Scientist: This site on muconolactone Delta-isomerase from Actinomycetes mixes charged and hydrophobic side chains across helices, strands and loops. How does a nanobody cover the greasy parts without leaving charges stripped of water and short of a partner?

The target sequence is: MTSHFIVQIELAAPDDLSAETLVSLRAQETVRARELAEAGALIRLWRIPTRWANIGLWAADDEAALRSTLDSLPLRSLMTITISPVVRHPSDPDGDCNQRTDQR

The starting nanobody is: EVQLVESGGGLVQPGGSLRLSCAASGGIFDDDQMGWFRQAPGKEREFVAAIYPRSGIAAYADSVKGRFTISADNSKNTAYLQMNSLKPEDTAVYYCAKVGEDPSADWGQGTLVTVSS

Folding the sequences together gives this model.
Amino acid sequence: MTSHFIVQIELAAPDDLSAETLVSLRAQETVRARELAEAGALIRLWRIPTRWANIGLWAADDEAALRSTLDSLPLRSLMTITISPVVRHPSDPDGDCNQRTDQR
Amino acid sequence: EVQLVESGGGLVQPGGSLRLSCAASGGIFDDDQMGWFRQAPGKEREFVAAIYPRSGIAAYADSVKGRFTISADNSKNTAYLQMNSLKPEDTAVYYCAKVGEDPSADWGQGTLVTVSS
């Protein structure tokens, strides 16, 4: 069974992390995020424009599996993560895509 | 809509050089990183080099450090990858991308680099 989660990620780099290391880690994160999107685990991702943060829609078997996936991200040690399980709302305007998921 | 177009690939002998270009349309050559990545047949896509175009701060994968140089021309919204001392192991399709961008964006078609005698 696949469950869905809203994940908010806030990032902060300590001042003593070299700029070169940060460039490298962000590039590796891009590769990993694309792999997860192609696998169906990362469905949507939005930048929060005022800070180094994002909100994403993720799929995983359960929250433990999601946390294991998030722990694999190259930038994980810089992240503060908030996870909210979600299900499709009857009023979701995108619910007419002929995808039947009985989650409740 | 932002599009990234890679060019400059080709066939080159070991020890040779190539210069790849990545032109960004849509004016998104601001504070975000631009990166080059590559994928050899049967292997996972890997990081090659990335740059903050505004500051010029760059990073490289260990396997290319000292041989490849990434640069940016902000007036042309273009990133370049100068590849010197090429080895057969560098044979791959090279992709350009905005680092930390929306993962739904396509990587484009890429540009093939073949290093062989």

Colleague: The structures and binding effects are all computed predictions, so they may be mistaken. Numbering is sequential along each chain, with no antibody scheme. At the start, binder Q33, F37, F47 and V99 lie along the target helix that carries V23, R26, A27 and T30, and binder D32 forms a salt bridge with target R47. Each mutant is made from the running best and compared with it.

Scientist: What do G100Y and A105L in the binder's CDR3 loop do?

Colleague: The mutant ranks far lower, so the starting design stays. Originally, the backbones of G100 and A105 hydrogen-bond to target T30 and R34, respectively. The mutant has no reliable docked structure. The larger side chains may crowd the helix, but neither can be singled out.

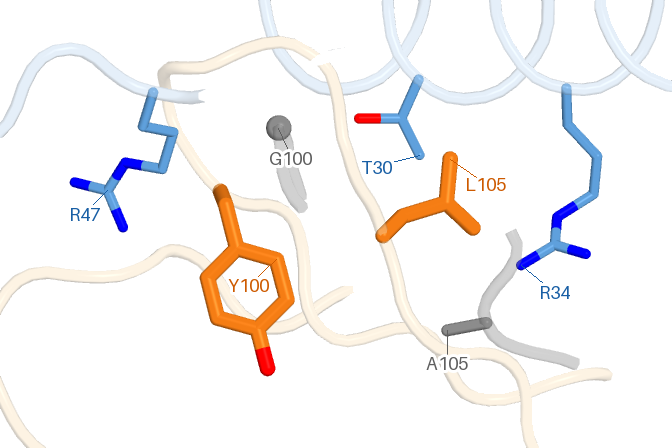
G100Y and A105L on the earlier pose near target T30, R34 and R47, with old side chains gray, new ones orange and target residues blue. Each close-up shows one of several predicted models, with close polar atoms joined by dashes; only those that persist from model to model count as bonds in the text.

Scientist: What about K98Q and P103N, in the same loop?

Colleague: Predicted affinity is about unchanged, and neither is kept. K98 only grazes target T30, while P103 rests against target A33, L42 and L45. Neither replacement holds a steady contact, and the contacts don't explain why that loss costs so little.

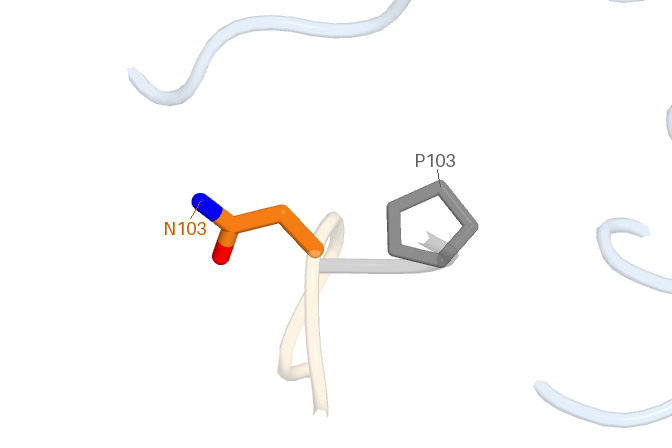
P103N, with the old binder laid onto the new pose.

Scientist: And V99I with E101R?

Colleague: That pair is predicted to improve binding and becomes the running best. I99 keeps valine's packing against target R26 and A27, reaches T30 and adds a backbone hydrogen bond to R26. E101 hardly meets target R47, whereas R101 lies against target W52 and bonds to it through the backbone. The backbones of binder D31 and G100 now bond to R26 too, although the G100 bond to T30 and the A105 bond to R34 disappear. The loop seems to settle into a better fit, with the credit shared.

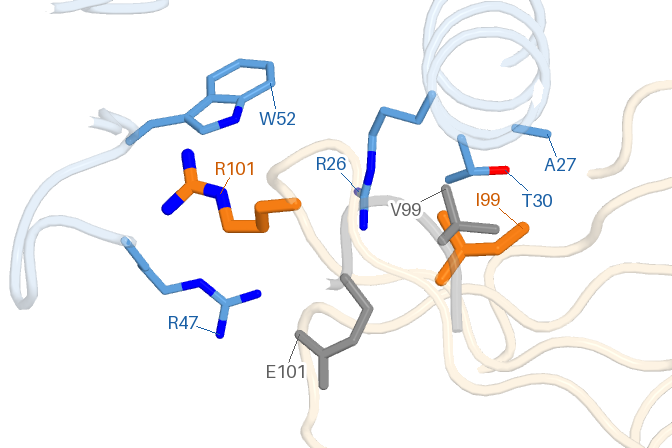
V99I and E101R with target R26, A27, T30, R47 and W52.

Scientist: How does A50S in CDR2 fare together with R101H?

Colleague: Predicted affinity falls sharply, and both are dropped. A50 sits at the fringe of target V23 and A27, and R101 engages W52. Histidine may be a poor substitute for arginine's long, flexible chain, but the mutant's placement is too uncertain to tell, and the serine could also be responsible.

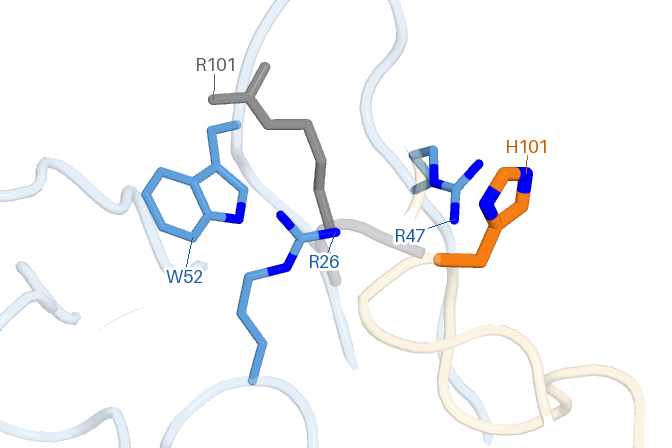
R101H on the earlier pose, near target R26, R47 and W52.

Scientist: What happens with G100D and S104T?

Colleague: The mutant ranks about level, so the running best stands. D100 retains the backbone bond to target R26 and gains a salt bridge with R47. Meanwhile, T104 gives up serine's hydrogen bond to R47 and only brushes target T30 and L45. Gain and loss may cancel.

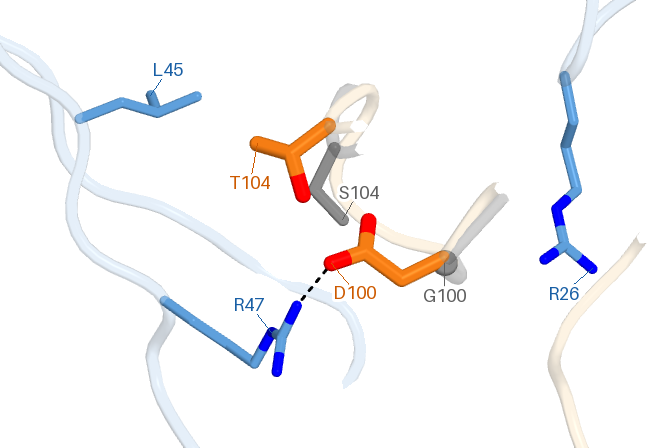
G100D and S104T with target R26, L45 and R47.

Scientist: And P103F with S104E?

Colleague: These substitutions are expected to enhance affinity, and both carry forward. Proline touches target E29, A33 and L45. Phenylalanine keeps those and extends to I9, N54, L73 and M79, a largely hydrophobic pocket. At 104, the hydrogen bond to target R47 becomes a salt bridge. Burying a nonpolar ring and pairing opposite charges could both help, though this mutant doesn't separate them.

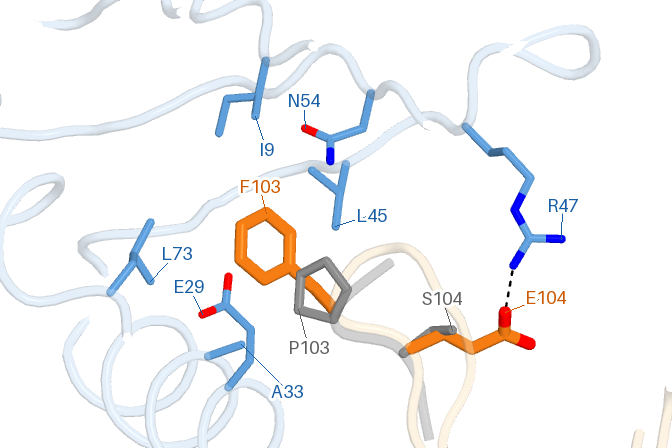
P103F and S104E with target I9, E29, A33, L45, R47, N54 and L73.

Scientist: What comes of D32S in CDR1 plus A105V?

Colleague: The mutant ranks lower and is set aside. By now D32 only skims target R26, and serine has no stable contact. V105 extends alanine's packing from target T30 to V31 and R34. However, binder D31 loses its bond to R26, and binder Q33 shifts from V23 and R26 toward A27. The extra packing may come at the cost of CDR1's fit.

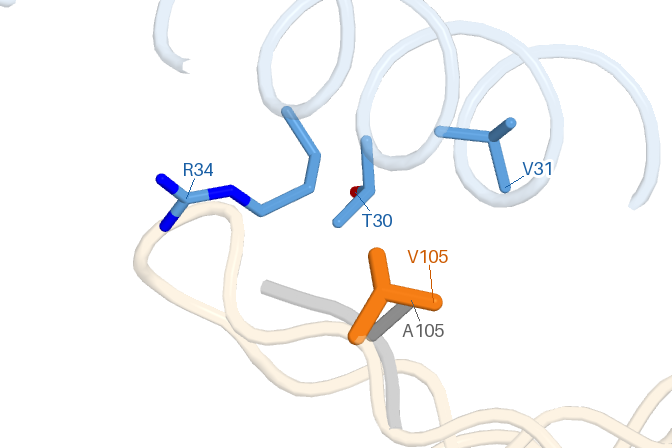
A105V near target T30, V31 and R34, with the old binder laid onto the new pose.

Scientist: How about D32E with I51P in CDR2?

Colleague: They are predicted to impair binding severely, and neither stays. D32 and I51 make only marginal contact with target R26 and V23, and the mutant cannot be placed with confidence. Proline restricts the backbone and lacks an amide hydrogen, so it may disturb the nanobody's own fold.

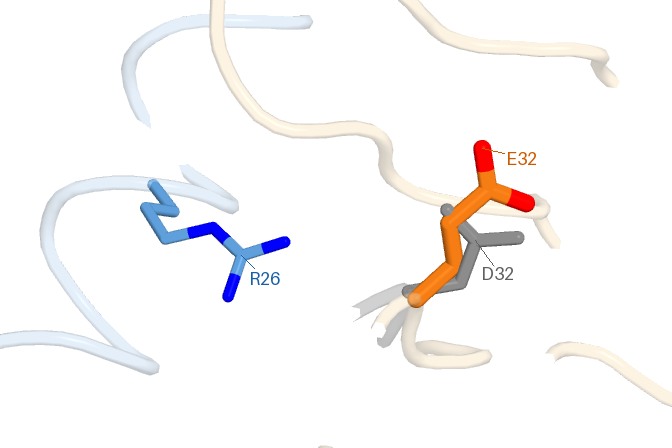
D32E beside target R26.

Scientist: What does Q33V do alone?

Colleague: Predicted affinity falls, so glutamine stays. Q33 lies against target V23 and R26 and hydrogen-bonds to the V23 backbone. Valine retains only the V23 packing, and binder A59 loses its own contact with V23. This CDR1 position appears to benefit from glutamine's reach and polar tip.

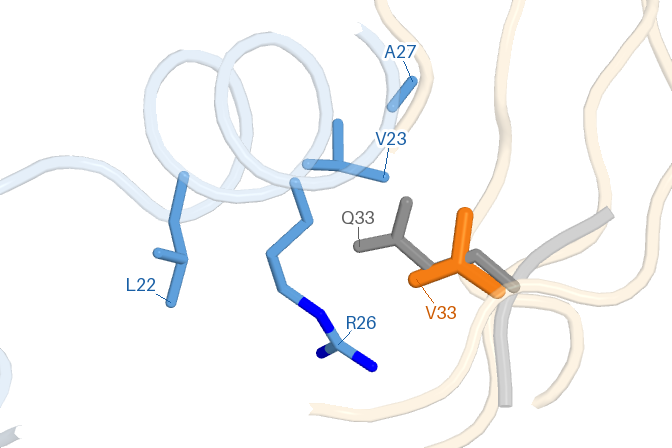
Q33V with target L22, V23, R26 and A27.

Scientist: And D32Y with D102T?

Colleague: Expected affinity hardly moves, and the running best is unchanged. Y32, like aspartate, scarcely reaches target R26. In CDR3, T102 trades a salt bridge with target R47 for packing against L11 and a hydrogen bond to W52. Binder R101 loses its bond to W52 but gains one to the target R51 backbone. It looks like an even exchange.

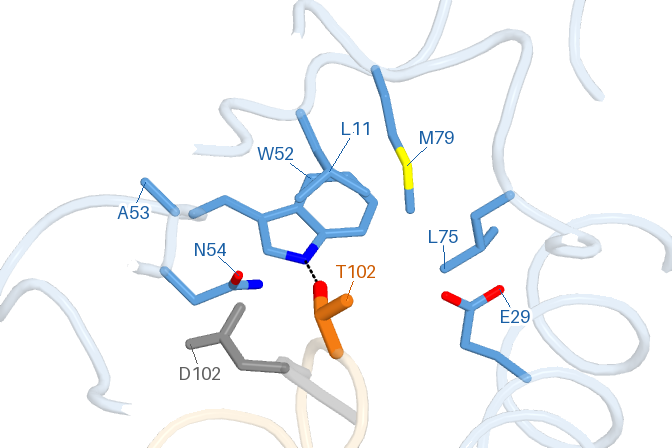
D102T with target L11, E29, W52, N54 and M79.

Scientist: What about G100V and E104R?

Colleague: That mutant ranks far lower and is discarded. V100 loses the backbone bond to target R26, as does binder I99. R104 loses the salt bridge to R47 and merely grazes T30, and binder F103 slips away from target L73. Repulsion from R47 and a branched residue straining the loop are both plausible causes.

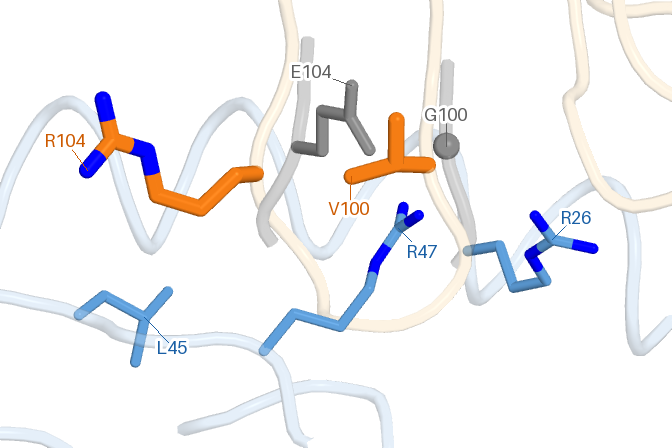
G100V and E104R with target R26, L45 and R47.

Scientist: What does D102L do by itself?

Colleague: Predicted affinity rises, making this the running best. Leucine gives up the salt bridge with target R47, but nestles against I9, E29 and M79 and makes a backbone hydrogen bond to N54. Binder F103 now reaches target W58 and binder Q33 bonds to R26, while R101 loses its backbone bond to W52. Filling the hydrophobic space beside F103 seems worth more than the charge pair, perhaps because E104 already partners R47.

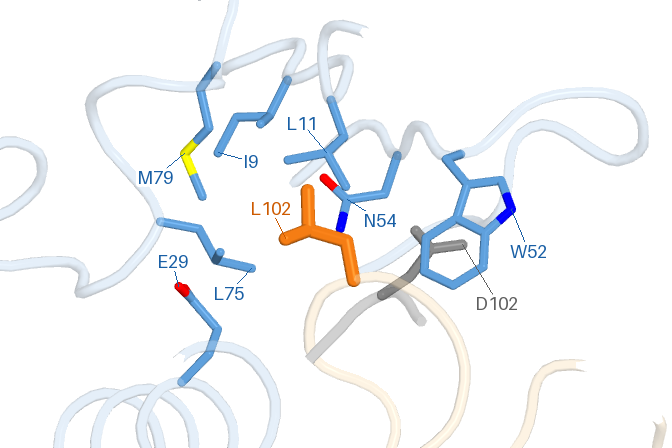
D102L with target I9, L11, E29, W52, N54 and M79.

Scientist: And I57V in CDR2?

Colleague: It ranks about the same, so isoleucine remains. Both side chains touch target A19 and E20, and valine also meets V23. This edge of the site seems indifferent to the small change in size.

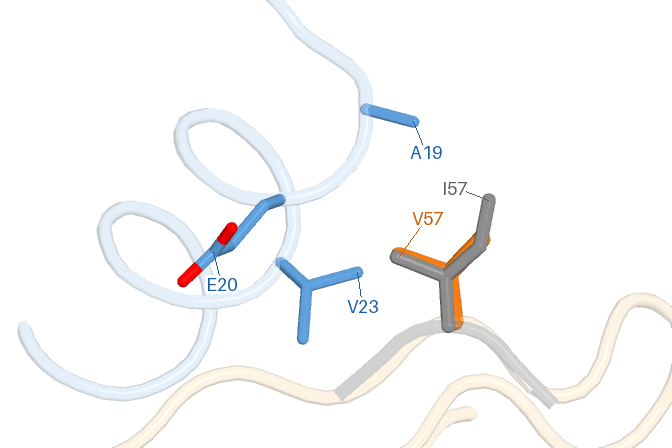
I57V with target A19, E20 and V23.

Scientist: How do G100D and F103M fare?

Colleague: They are expected to reduce affinity greatly and aren't adopted. In the running best, G100 bonds to target R26 and F103 fills the pocket, but no dependable arrangement emerges for the mutant. G100D is tolerated alongside S104T, which casts suspicion on replacing the rigid ring with flexible methionine. Still, the loop has since changed, so aspartate could matter too.

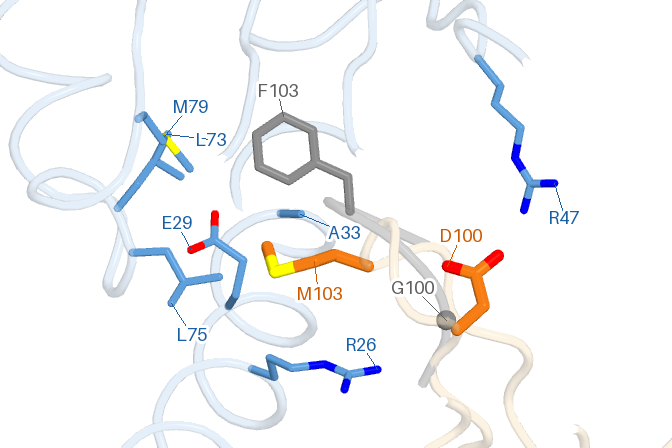
G100D and F103M on the earlier pose, near target R26, E29, R47, L73 and M79.

Scientist: What about R101Q with F103Y?

Colleague: Predicted affinity falls steeply, and the running best holds. Q101 still lies against target W52, but lacks arginine's bond to the P49 backbone. Y103 loses phenylalanine's contacts with target I9, W58 and M79, and binder L102 loses I9 and its bond to N54. Tyrosine's hydroxyl may be hard to bury in this pocket, though its effect isn't isolated.

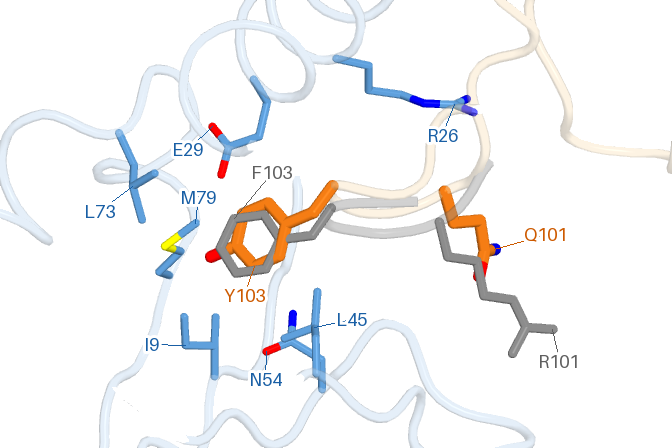
R101Q and F103Y with target I9, E29, L45, N54, L73 and M79.

Scientist: And A58S in CDR2 with F103A?

Colleague: The mutant ranks far lower, so neither is retained. Position 58 stays peripheral, near target E20, with either residue. A103 keeps only target E29 from the ring's contacts, and L102 again loses I9 and its N54 bond. Emptying the pocket is the likelier cause.

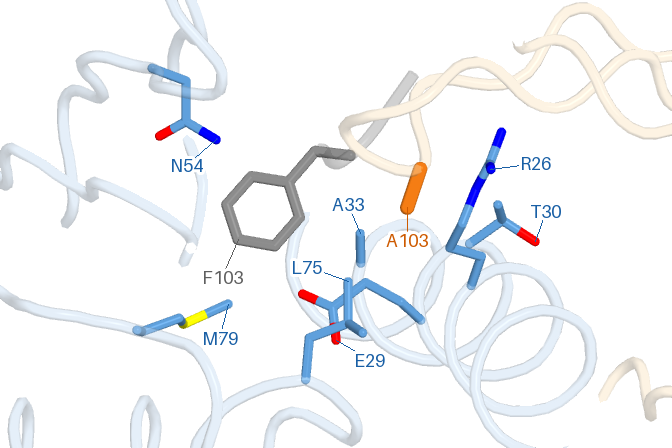
F103A with target E29, T30, A33, N54 and M79.

Scientist: What happens with E104S, which restores the starting residue?

Colleague: It is predicted to impair binding, so glutamate stays. The salt bridge to target R47 reverts to a hydrogen bond, and the bonds from binder Q33 to R26 and from L102 to N54 disappear. As a lone substitution, it shows that glutamate contributes to the prediction, probably through its charge.

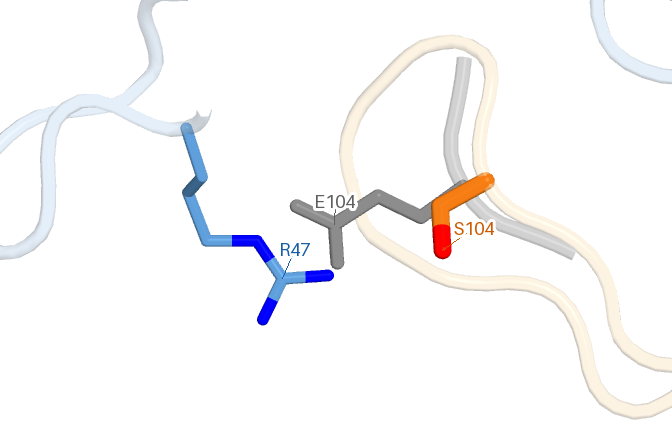
E104S beside target R47.

Scientist: And E104W?

Colleague: Predicted affinity falls a long way, and glutamate again stays. Tryptophan loses R47 altogether and only brushes target T30, and the same Q33 and L102 bonds vanish. Bulk apparently cannot replace a polar partner for R47.

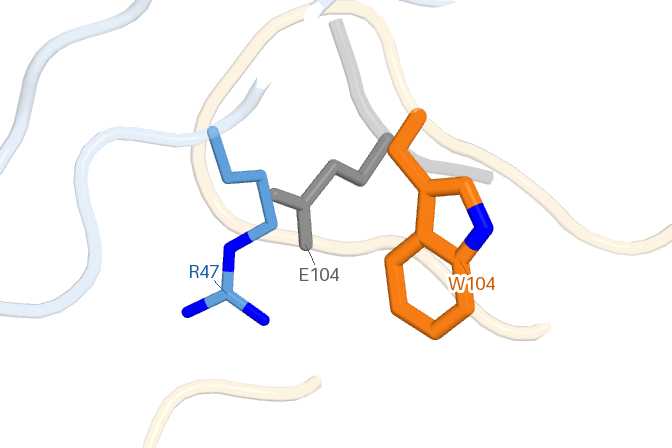
E104W beside target R47.

Scientist: What do A59T in CDR2 and G100E do?

Colleague: They are expected to reduce affinity sharply and are left out. A59 fits against target E20, V23 and S24, and G100 bonds to R26. The mutant gives no trustworthy complex, so crowding at either small residue is only a guess.

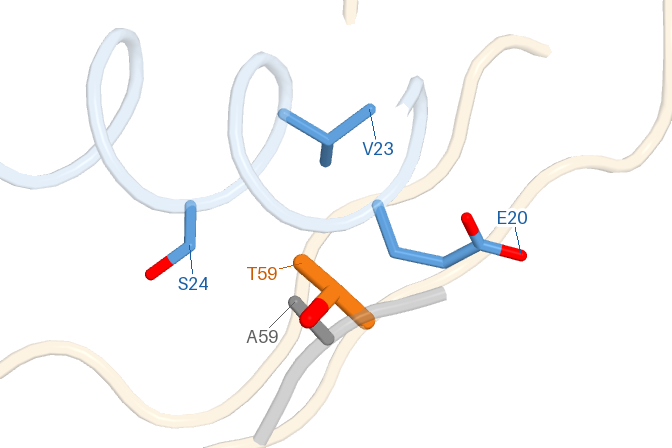
A59T with target E20, V23 and S24.

Scientist: Which design is best overall?

Colleague: The one carrying V99I, E101R, D102L, P103F and S104E, all in CDR3. It ranks far higher than the start, and its interface is modelled with confidence.

Its sequence is: EVQLVESGGGLVQPGGSLRLSCAASGGIFDDDQMGWFRQAPGKEREFVAAIYPRSGIAAYADSVKGRFTISADNSKNTAYLQMNSLKPEDTAVYYCAKIGRLFEADWGQGTLVTVSS

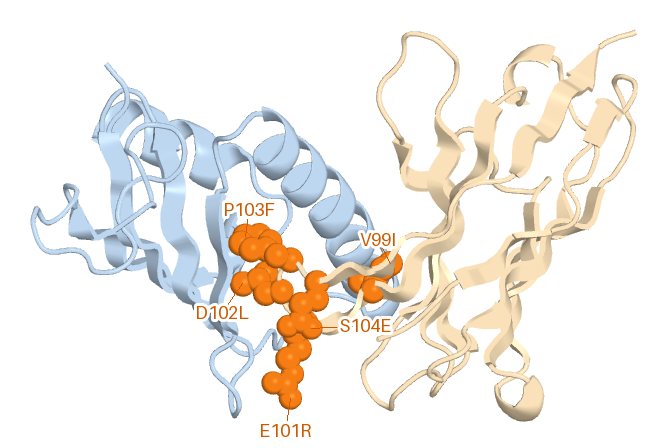
The whole final complex, with the target pale blue, the binder pale orange and side chains that differ from the start as orange spheres.

Scientist: So what does this target want from a binder?

Colleague: The predictions favor a hydrophobic anchor with a charge pair beside it. Binder F103 and L102 occupy the pocket lined by target I9, L45, W58, L73 and M79, while an acidic side chain at 104 pairs with target R47. Binder I99 and R101, favored as a pair, supply packing against the helix and W52. Target R26 takes hydrogen bonds from the backbones of binder D31, I99 and G100, and a long, polar glutamine at 33 serves both R26 and the V23 backbone. Framework F37, F47 and W107 cover more of the helix, though no substitution tests them.

The predictions disfavor valine at 33 and serine or tryptophan at 104. With less certainty, because the substitutions come in pairs, they also argue against a positive charge at 104, proline at 51, and a smaller, more flexible or hydroxyl-bearing replacement for F103. Glycine is the safest choice at 100, although aspartate is tolerated in one setting.